Side-chain preferences of a minibinder against a bacterial peroxiredoxin

The target was a thioredoxin-dependent peroxiredoxin from Gammaproteobacteria, a member of a family of enzymes that reduce peroxides. Its site comprised two largely helical stretches, distant in sequence, and their adjoining loops, where nonpolar side chains lay among many acidic ones.

Target sequence: MSLQDQIAEYKAAFVKKAPLEVQELMQQVTKNLTETGIVDKAPKVSEKLPAFSLPNQNGETVNLDDLLAKGPVVMTFYRGGWCPYCNLELKAYQDQLANIKAANATLVAITPELPDVSLSTAEKNALEFEVLSDVNSDYARSLGLVFSLADELRPIYLSFGIEIEKHNGEGQFDLPLAATFVIAQDGTVASAFVTADYTARQEPAEVVAALKTL

Starting sequence of the 63-residue minibinder: GAEEEARRRRYVLRGVPLIVAYARSKIRAGELTEDRAYRLFRFLFGRYLSDAELRELVRRAAQ

A model of the two together, with the target as the first chain:
């Protein structure tokens, strides 16, 4: 079953359970975010990305330049382990990890969650790739990918059992857009997927296909 | 405990002005009824607000 099929199943279940008025409010917030034009500011194919130095789920520092010395990098931004669409995506990447490695590439997932929360997400999904904590969203912000969780969504998130500050730290409500980049060894973007729709994710098989063109 | 519950209440109630403004816009546009606004507010705020307080939010949205 593809990631797209799994997302469609989850969305169908959500539509059956959630009050219509809540669904409409969430759709309006996504529409408002889209209308800001935030996606237009994200890195484009051919652009060179800035370096990063970020802790992984085990507290070890990972440097983009070190990874690029070894091969291309797949860099995917996710909101957090609280996000069902993010968990579906991370598991789908785990299913494709052998193919990514066969293309001589390294996969990293980047999240605003604190490192110990990132470890819990990695354990929950049995992930064998690097999960990097972008605390305070500084790297994602440097790429133009950051928005703040809308205040009107806070009661909705709490009703779902989601307390963002427990994941990202006190006072931290910034989240990255769903975004996946394939980065060539020279640091340039070879493929980019960026969306303001928090339910949309790129199919990992498409990422593997992009890697094969390098 | 009491500190955790106060924090949750703060999260919920920070949304009140924005959700009331959203509801007002939709009611003025004929896209939301007062009954549906009440259901939205009860779902989001009912843990921390009384029925009388929820009805007051509906009255504010209907203006």
């Amino acid at each position: 079953m593809s990631l797209q099929d799994q997302i469609a199943e989850y969305k169908a279940a959500f539509v059956k359970k959630a009050p219509l008025e809540v669904q409409e409010l969430m759709q309006q917030v996504t529409k408002n975010l889209t209308e800001t034009g935030i996606v237009d500011k994200a890195p484009k194919v051919s652009e060179k990305l800035p370096a990063f130095s970020l802790p992984n789920q085990n507290g070890e520092t990972v440097n983009l330049d070190d990874l690029l010395a070894k091969g291309p990098v797949v860099m995917t931004f996710y909101r957090g382990g609280w996000c069902p669409y993010c968990n579906l995506e991370l598991k789908a990447y785990q299913d494709q990890l052998a193919n990514i490695k066969a293309a001589n590439a390294t996969l990293v997932a980047i999240t605003p969650e604190l490192p110990d929360v990132s470890l819990s997400t990695a354990e929950k999904n049995a992930l064998e790739f690097e999960v990097l904590s972008d605390v305070n969203s500084d790297y994602a912000r440097s790429l133009g990918l950051v928005f703040s969780l809308a205040d009107e969504l806070r009661p909705i998130y709490l009703s779902f059992g989601i307390e963002i500050e427990k994941h990202n730290g006190e006072g931290q409500f910034d989240l990255p857009l769903a975004a996946t980049f394939v980065i060539a060894q020279d640091g340039t973007v070879a493929s980019a997927f960026v969306t303001a729709d928090y339910t949309a994710r790129q199919e990992p098989a498409e990422v593997v296909a992009a890697l094969k063109t390098l | 405990g009491a500190e955790e519950e106060a924090r949750r209440r703060r999260y919920v109630l920070r949304g009140v002005p924005l959700i009331v403004a959203y509801a007002r816009s939709k009611i003025r546009a004929g896209e939301l009824t007062e009954d549906r606004a009440y259901r939205l507010f009860r779902f989001l705020f009912g843990r921390y607000l009384s029925d009388a307080e929820l009805r007051e939010l509906v009255r504010r949205a209907a203006q």

All structures and changes in binding described here were computed by a model, and none was measured. In the starting complex, the binder's first helix ran from target E163 and K166, past P155 and E152, to L25 and Q28. Its second helix set arginines against target E21 and E24, and nonpolar side chains against P19, V22, P155 and I156. Each variant was made by mutating the current lead, meaning the best binder up to that point, and was compared with it.

The L40Y variant was predicted to bind much more weakly than the starting design. Binder L40, in the second helix, had rested against target E21 and V22, whereas with tyrosine the model could not place the binder reliably. A larger, polar-tipped ring may not have fitted there, but no contacts were available to confirm this.

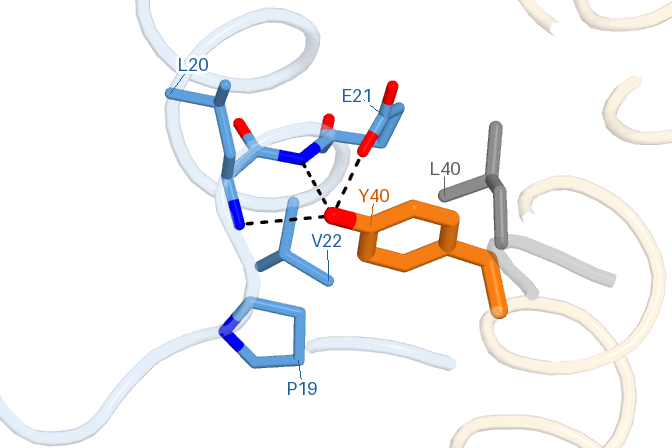
The L40Y mutation beside target P19, L20, E21 and V22, with the old side chain in gray, the new one in orange and target residues in blue. The close-ups each come from a single predicted structure, whose polar contacts are dashed; some don't hold up in repeat predictions, and the text doesn't count them.

Together, Y11K and I19V tightened predicted binding, and this variant became the current lead. In the first helix, Y11 had lain against target F173, while the lysine formed a salt bridge with target E165. The shorter V19 kept its contact with target E152 but no longer reached L25, and binder R7 lost both its salt bridge to target E163 and its proximity to the like-charged K166. A positive charge plausibly suited this acidic loop, although neither mutation was tested alone.

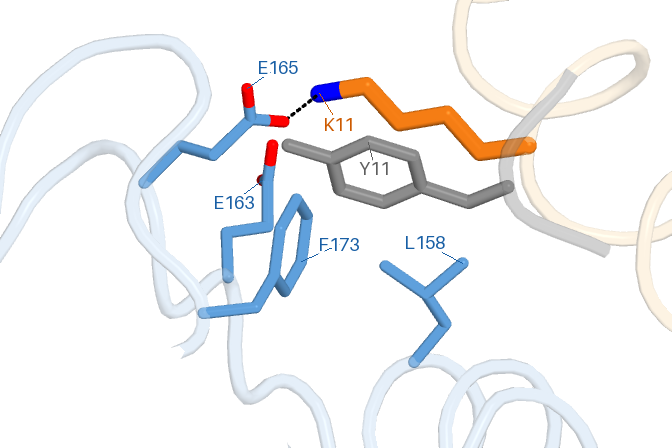
The Y11K mutation with target L158, E163, E165 and F173.

A variant carrying E4K and K26T was predicted to bind far more weakly. Binder E4 had paired with target K166, despite sitting near the like-charged E163, and binder K26 had hydrogen-bonded to target Q28. Neither replacement held a steady contact. Polar links at both ends of the first helix thus disappeared at once, and their shares of the loss could not be separated.

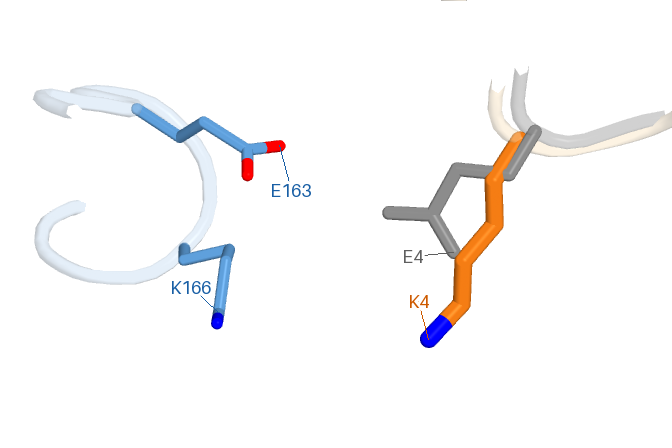
The E4K mutation near target E163 and K166.

With R8P, modelled binding was weaker. In the current lead, R8 donated a hydrogen bond to the backbone of target L158, whereas proline made no lasting contact. Proline cannot donate such a bond and also tends to distort helices, so either effect could have contributed.

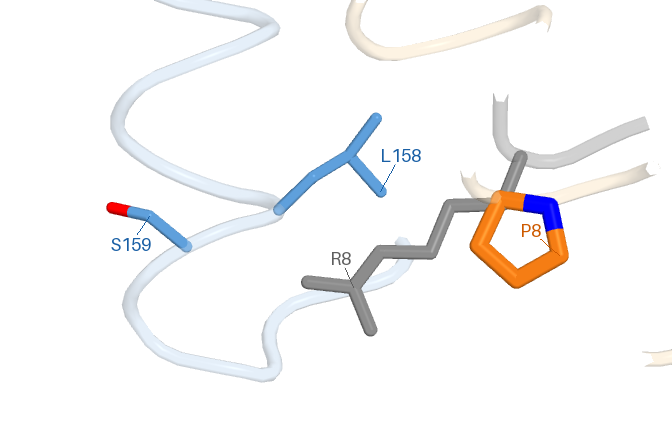
The R8P mutation beside target L158 and S159.

The V12T variant was predicted to bind more tightly and was carried forward. Valine in the first helix had packed against target P155 and L158, but threonine, similar in size and more polar, only grazed them. No new hydrogen bond appeared, and the contacts did not explain the gain.

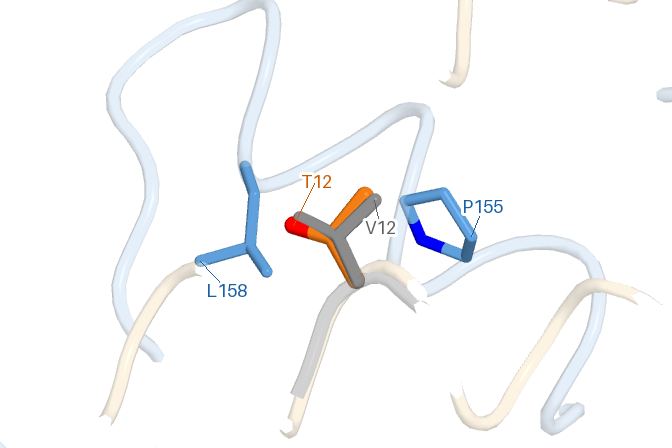
The V12T mutation opposite target P155 and L158.

Combining T12Y with R36H weakened predicted binding sharply. The tyrosine lay against target R154, P155 and L158, and binder L18 gained contact with target E152. In the second helix, however, R36 had touched target L20 and formed salt bridges with E21 and E24, while histidine merely rested on E21. The links from binder E4 to target K166 and from binder R8 to the target L158 backbone also vanished. The added packing apparently failed to offset the lost polar interactions, though neither mutation could be blamed individually.

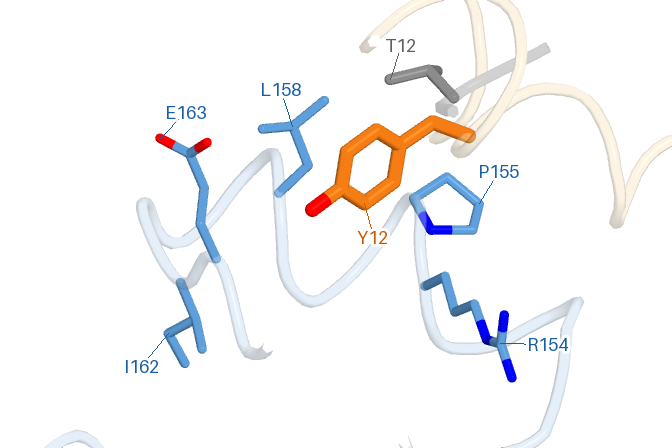
The T12Y mutation among target R154, P155, L158, I162 and E163.

The F43L variant was expected to bind much more weakly. Phenylalanine in the second helix had spanned both stretches of the site, touching target P19 and V22 on one side and S159 on the other. Leucine reached only target E21 and V22, and the binder sat differently on the target. This suggested that the broad aromatic ring helped to set the binder's orientation.

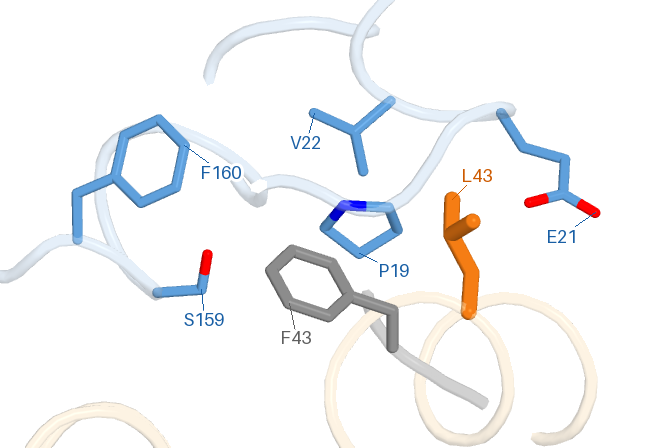
The F43L mutation with target P19, E21, V22, S159 and F160.

When T12W and R14D were introduced together, the binder was predicted to bind more weakly. Tryptophan settled against target L158 and S159, and binder R8 exchanged its hydrogen bond to the target L158 backbone for a salt bridge with E163. Binder position 14 had no stable partner in either the current lead or the variant. The bulky ring may have displaced R8, or the added negative charge may have been unfavorable near an acidic surface.

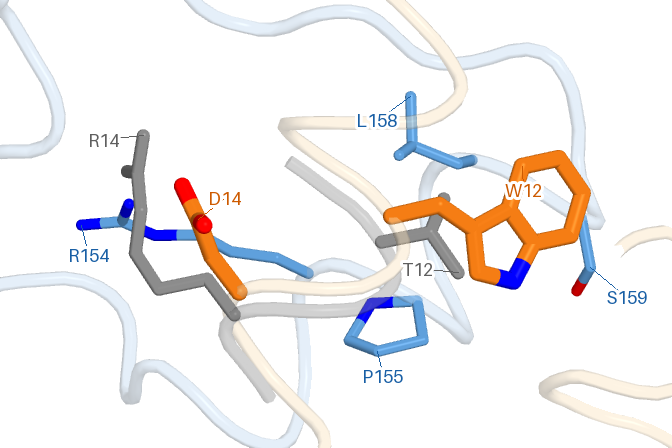
The T12W and R14D mutations near target R154, P155, L158 and S159.

Predicted binding fell steeply for the pair K11R and R36H. Binder K11 had formed a salt bridge with target E165, and binder R36 with target E21 and E24, but the variant yielded no dependable arrangement of the complex. Arginine preserves charge whereas histidine is mostly neutral, and both variants containing R36H fared poorly. That cast suspicion on the histidine without isolating its effect.

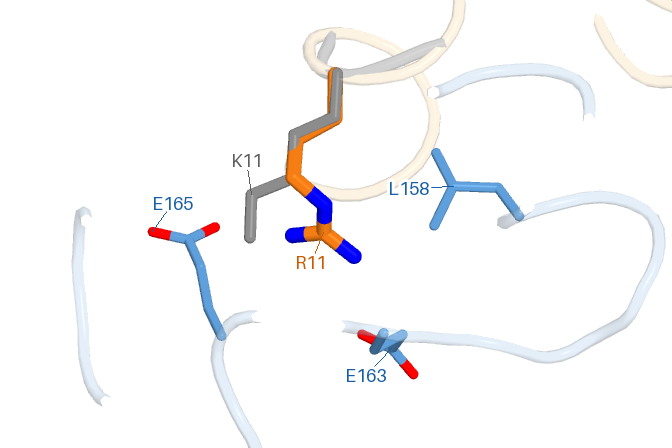
The K11R mutation, with the variant laid onto the earlier design's pose, beside target L158, E163 and E165.

The L40F mutation also gave a variant predicted to bind far more weakly. Phenylalanine touched target E21 and V22 as leucine had, but in the first helix V19 lost contact with target E152, and Y22 and K26 both lost their hold on target Q28. Taken with L40Y, this suggested that an aromatic ring was too bulky here and disturbed the seating of the neighboring helix.

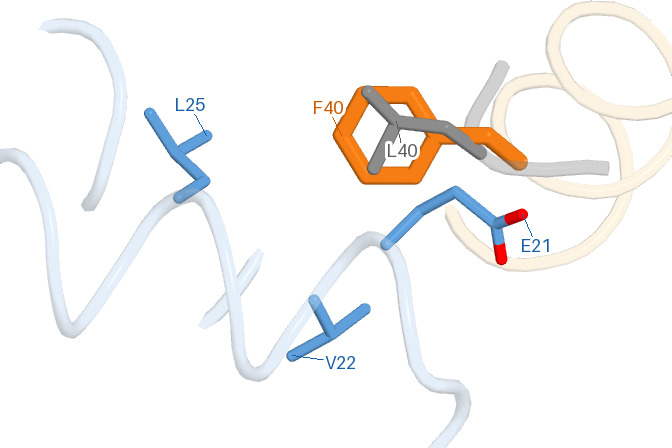
The L40F mutation against target E21, V22 and L25.

On its own, K26Q greatly weakened computed binding. The lysine's hydrogen bond to target Q28 gave way to a marginal contact. Glutamine can form hydrogen bonds, but it is shorter and uncharged, so the reach or charge of lysine probably mattered. The earlier variant containing K26T was consistent with this reading.

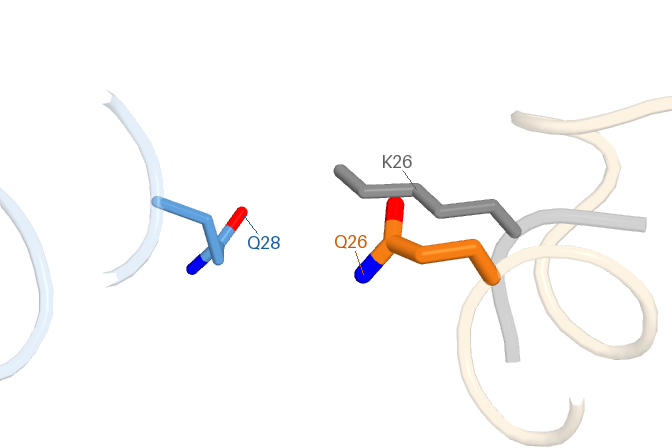
The K26Q mutation beside target Q28.

The L44I variant was predicted to bind much more tightly and became the current lead. Isoleucine retained the second helix's packing against target P155 and I156, and a backbone hydrogen bond now linked it to target S159. Elsewhere, binder K11 gained a salt bridge with target E170, and binder L18 and L40 reached target E152 and L25, respectively, although binder F45 lost contact with target P155. Moving the side-chain branch nearer the backbone seemed to let the whole binder seat more favorably.

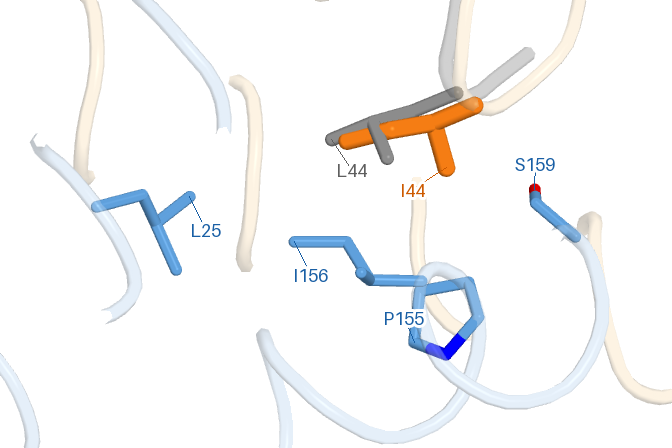
The L44I mutation with target L25, P155, I156 and S159.

Tighter binding was also predicted for L18H, which was retained. Histidine lay against target D151 and E152, just as leucine had in this part of the first helix. A polar ring may have been a better neighbor for two carboxylates than a hydrocarbon was, but the contacts themselves showed no difference.

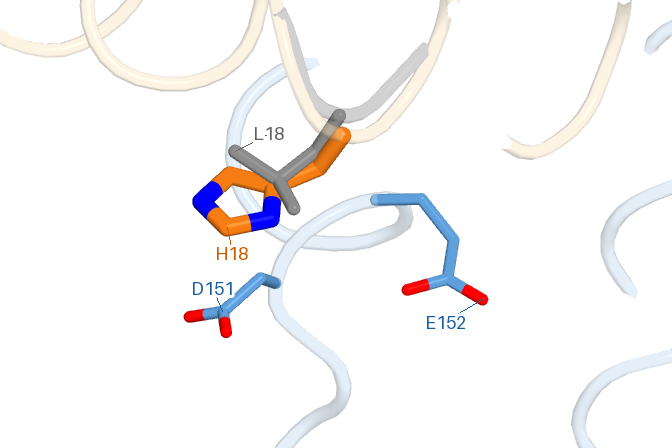
The L18H mutation next to target D151 and E152.

The R36Q mutation left predicted binding essentially unchanged and was not kept. Glutamine stayed against target E21 without the salt bridges to E21 and E24, while binder R39 gained packing against target E21. Those bridges therefore appeared dispensable in this background, perhaps because R39 compensated. Loss of charge alone was consequently a doubtful explanation for the two R36H variants.

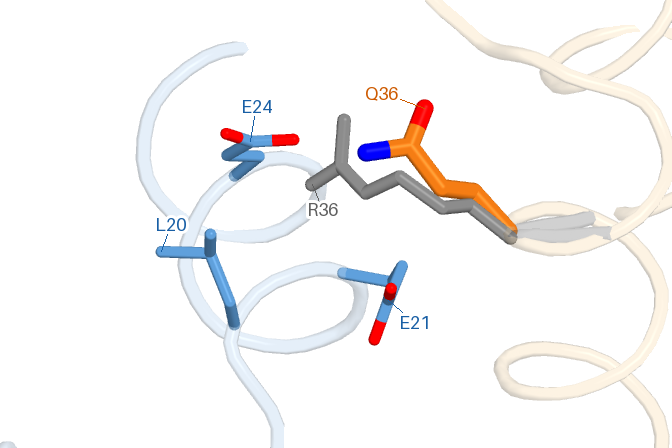
The R36Q mutation near target L20, E21 and E24.

The T12L variant was predicted to bind about as tightly as the current lead, so threonine remained. Leucine packed against target P155 and L158, which threonine only brushed. As with valine, fuller nonpolar contact at this position brought no computed advantage.

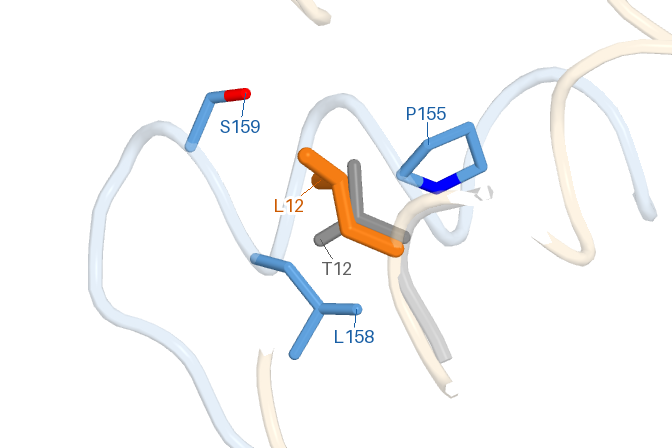
The T12L mutation opposite target P155, L158 and S159.

The best design overall carried Y11K, V12T, L18H, I19V and L44I. It was predicted to bind much more tightly than the starting design, and its interface was modelled with confidence.

Final sequence: GAEEEARRRRKTLRGVPHVVAYARSKIRAGELTEDRAYRLFRFIFGRYLSDAELRELVRRAAQ

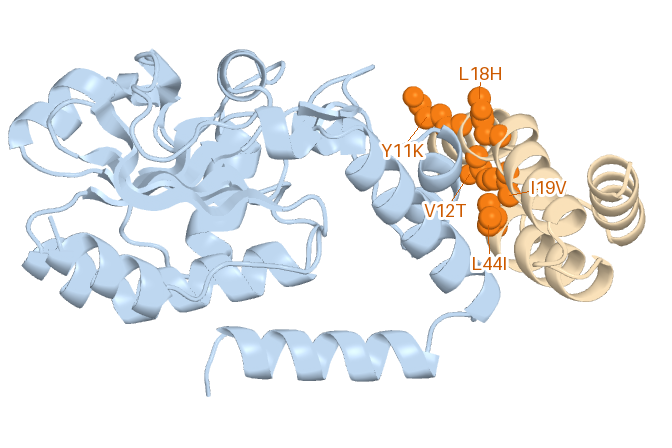
The final complex, with the target in pale blue, the binder in pale orange and side chains that differ from the start as orange spheres.

Against this target, the predictions favored a closely fitted nonpolar core on the binder's second helix. It consisted of leucine at position 40 against target E21, V22 and L25, phenylalanine at 43 spanning target P19, V22, S159 and F160, and isoleucine at 44 against target P155 and I156. On the first helix they favored polar partners: lysine at 26 for target Q28, histidine at 18 beside target D151 and E152, and arginine at 8 for the target L158 backbone. Lysine at 11, facing target E165 and E170, valine at 19, against target E152, and glutamate at 4, facing target K166, were supported only by paired mutations. Binder position 12 accepted threonine or leucine, and position 36 arginine or glutamine.

The predictions disfavored aromatic rings at binder position 40, leucine at 43, a shorter neutral side chain at 26 and proline at 8. With less certainty, because these were never tested singly, they also argued against large aromatics at 12, aspartate at 14 and histidine at 36.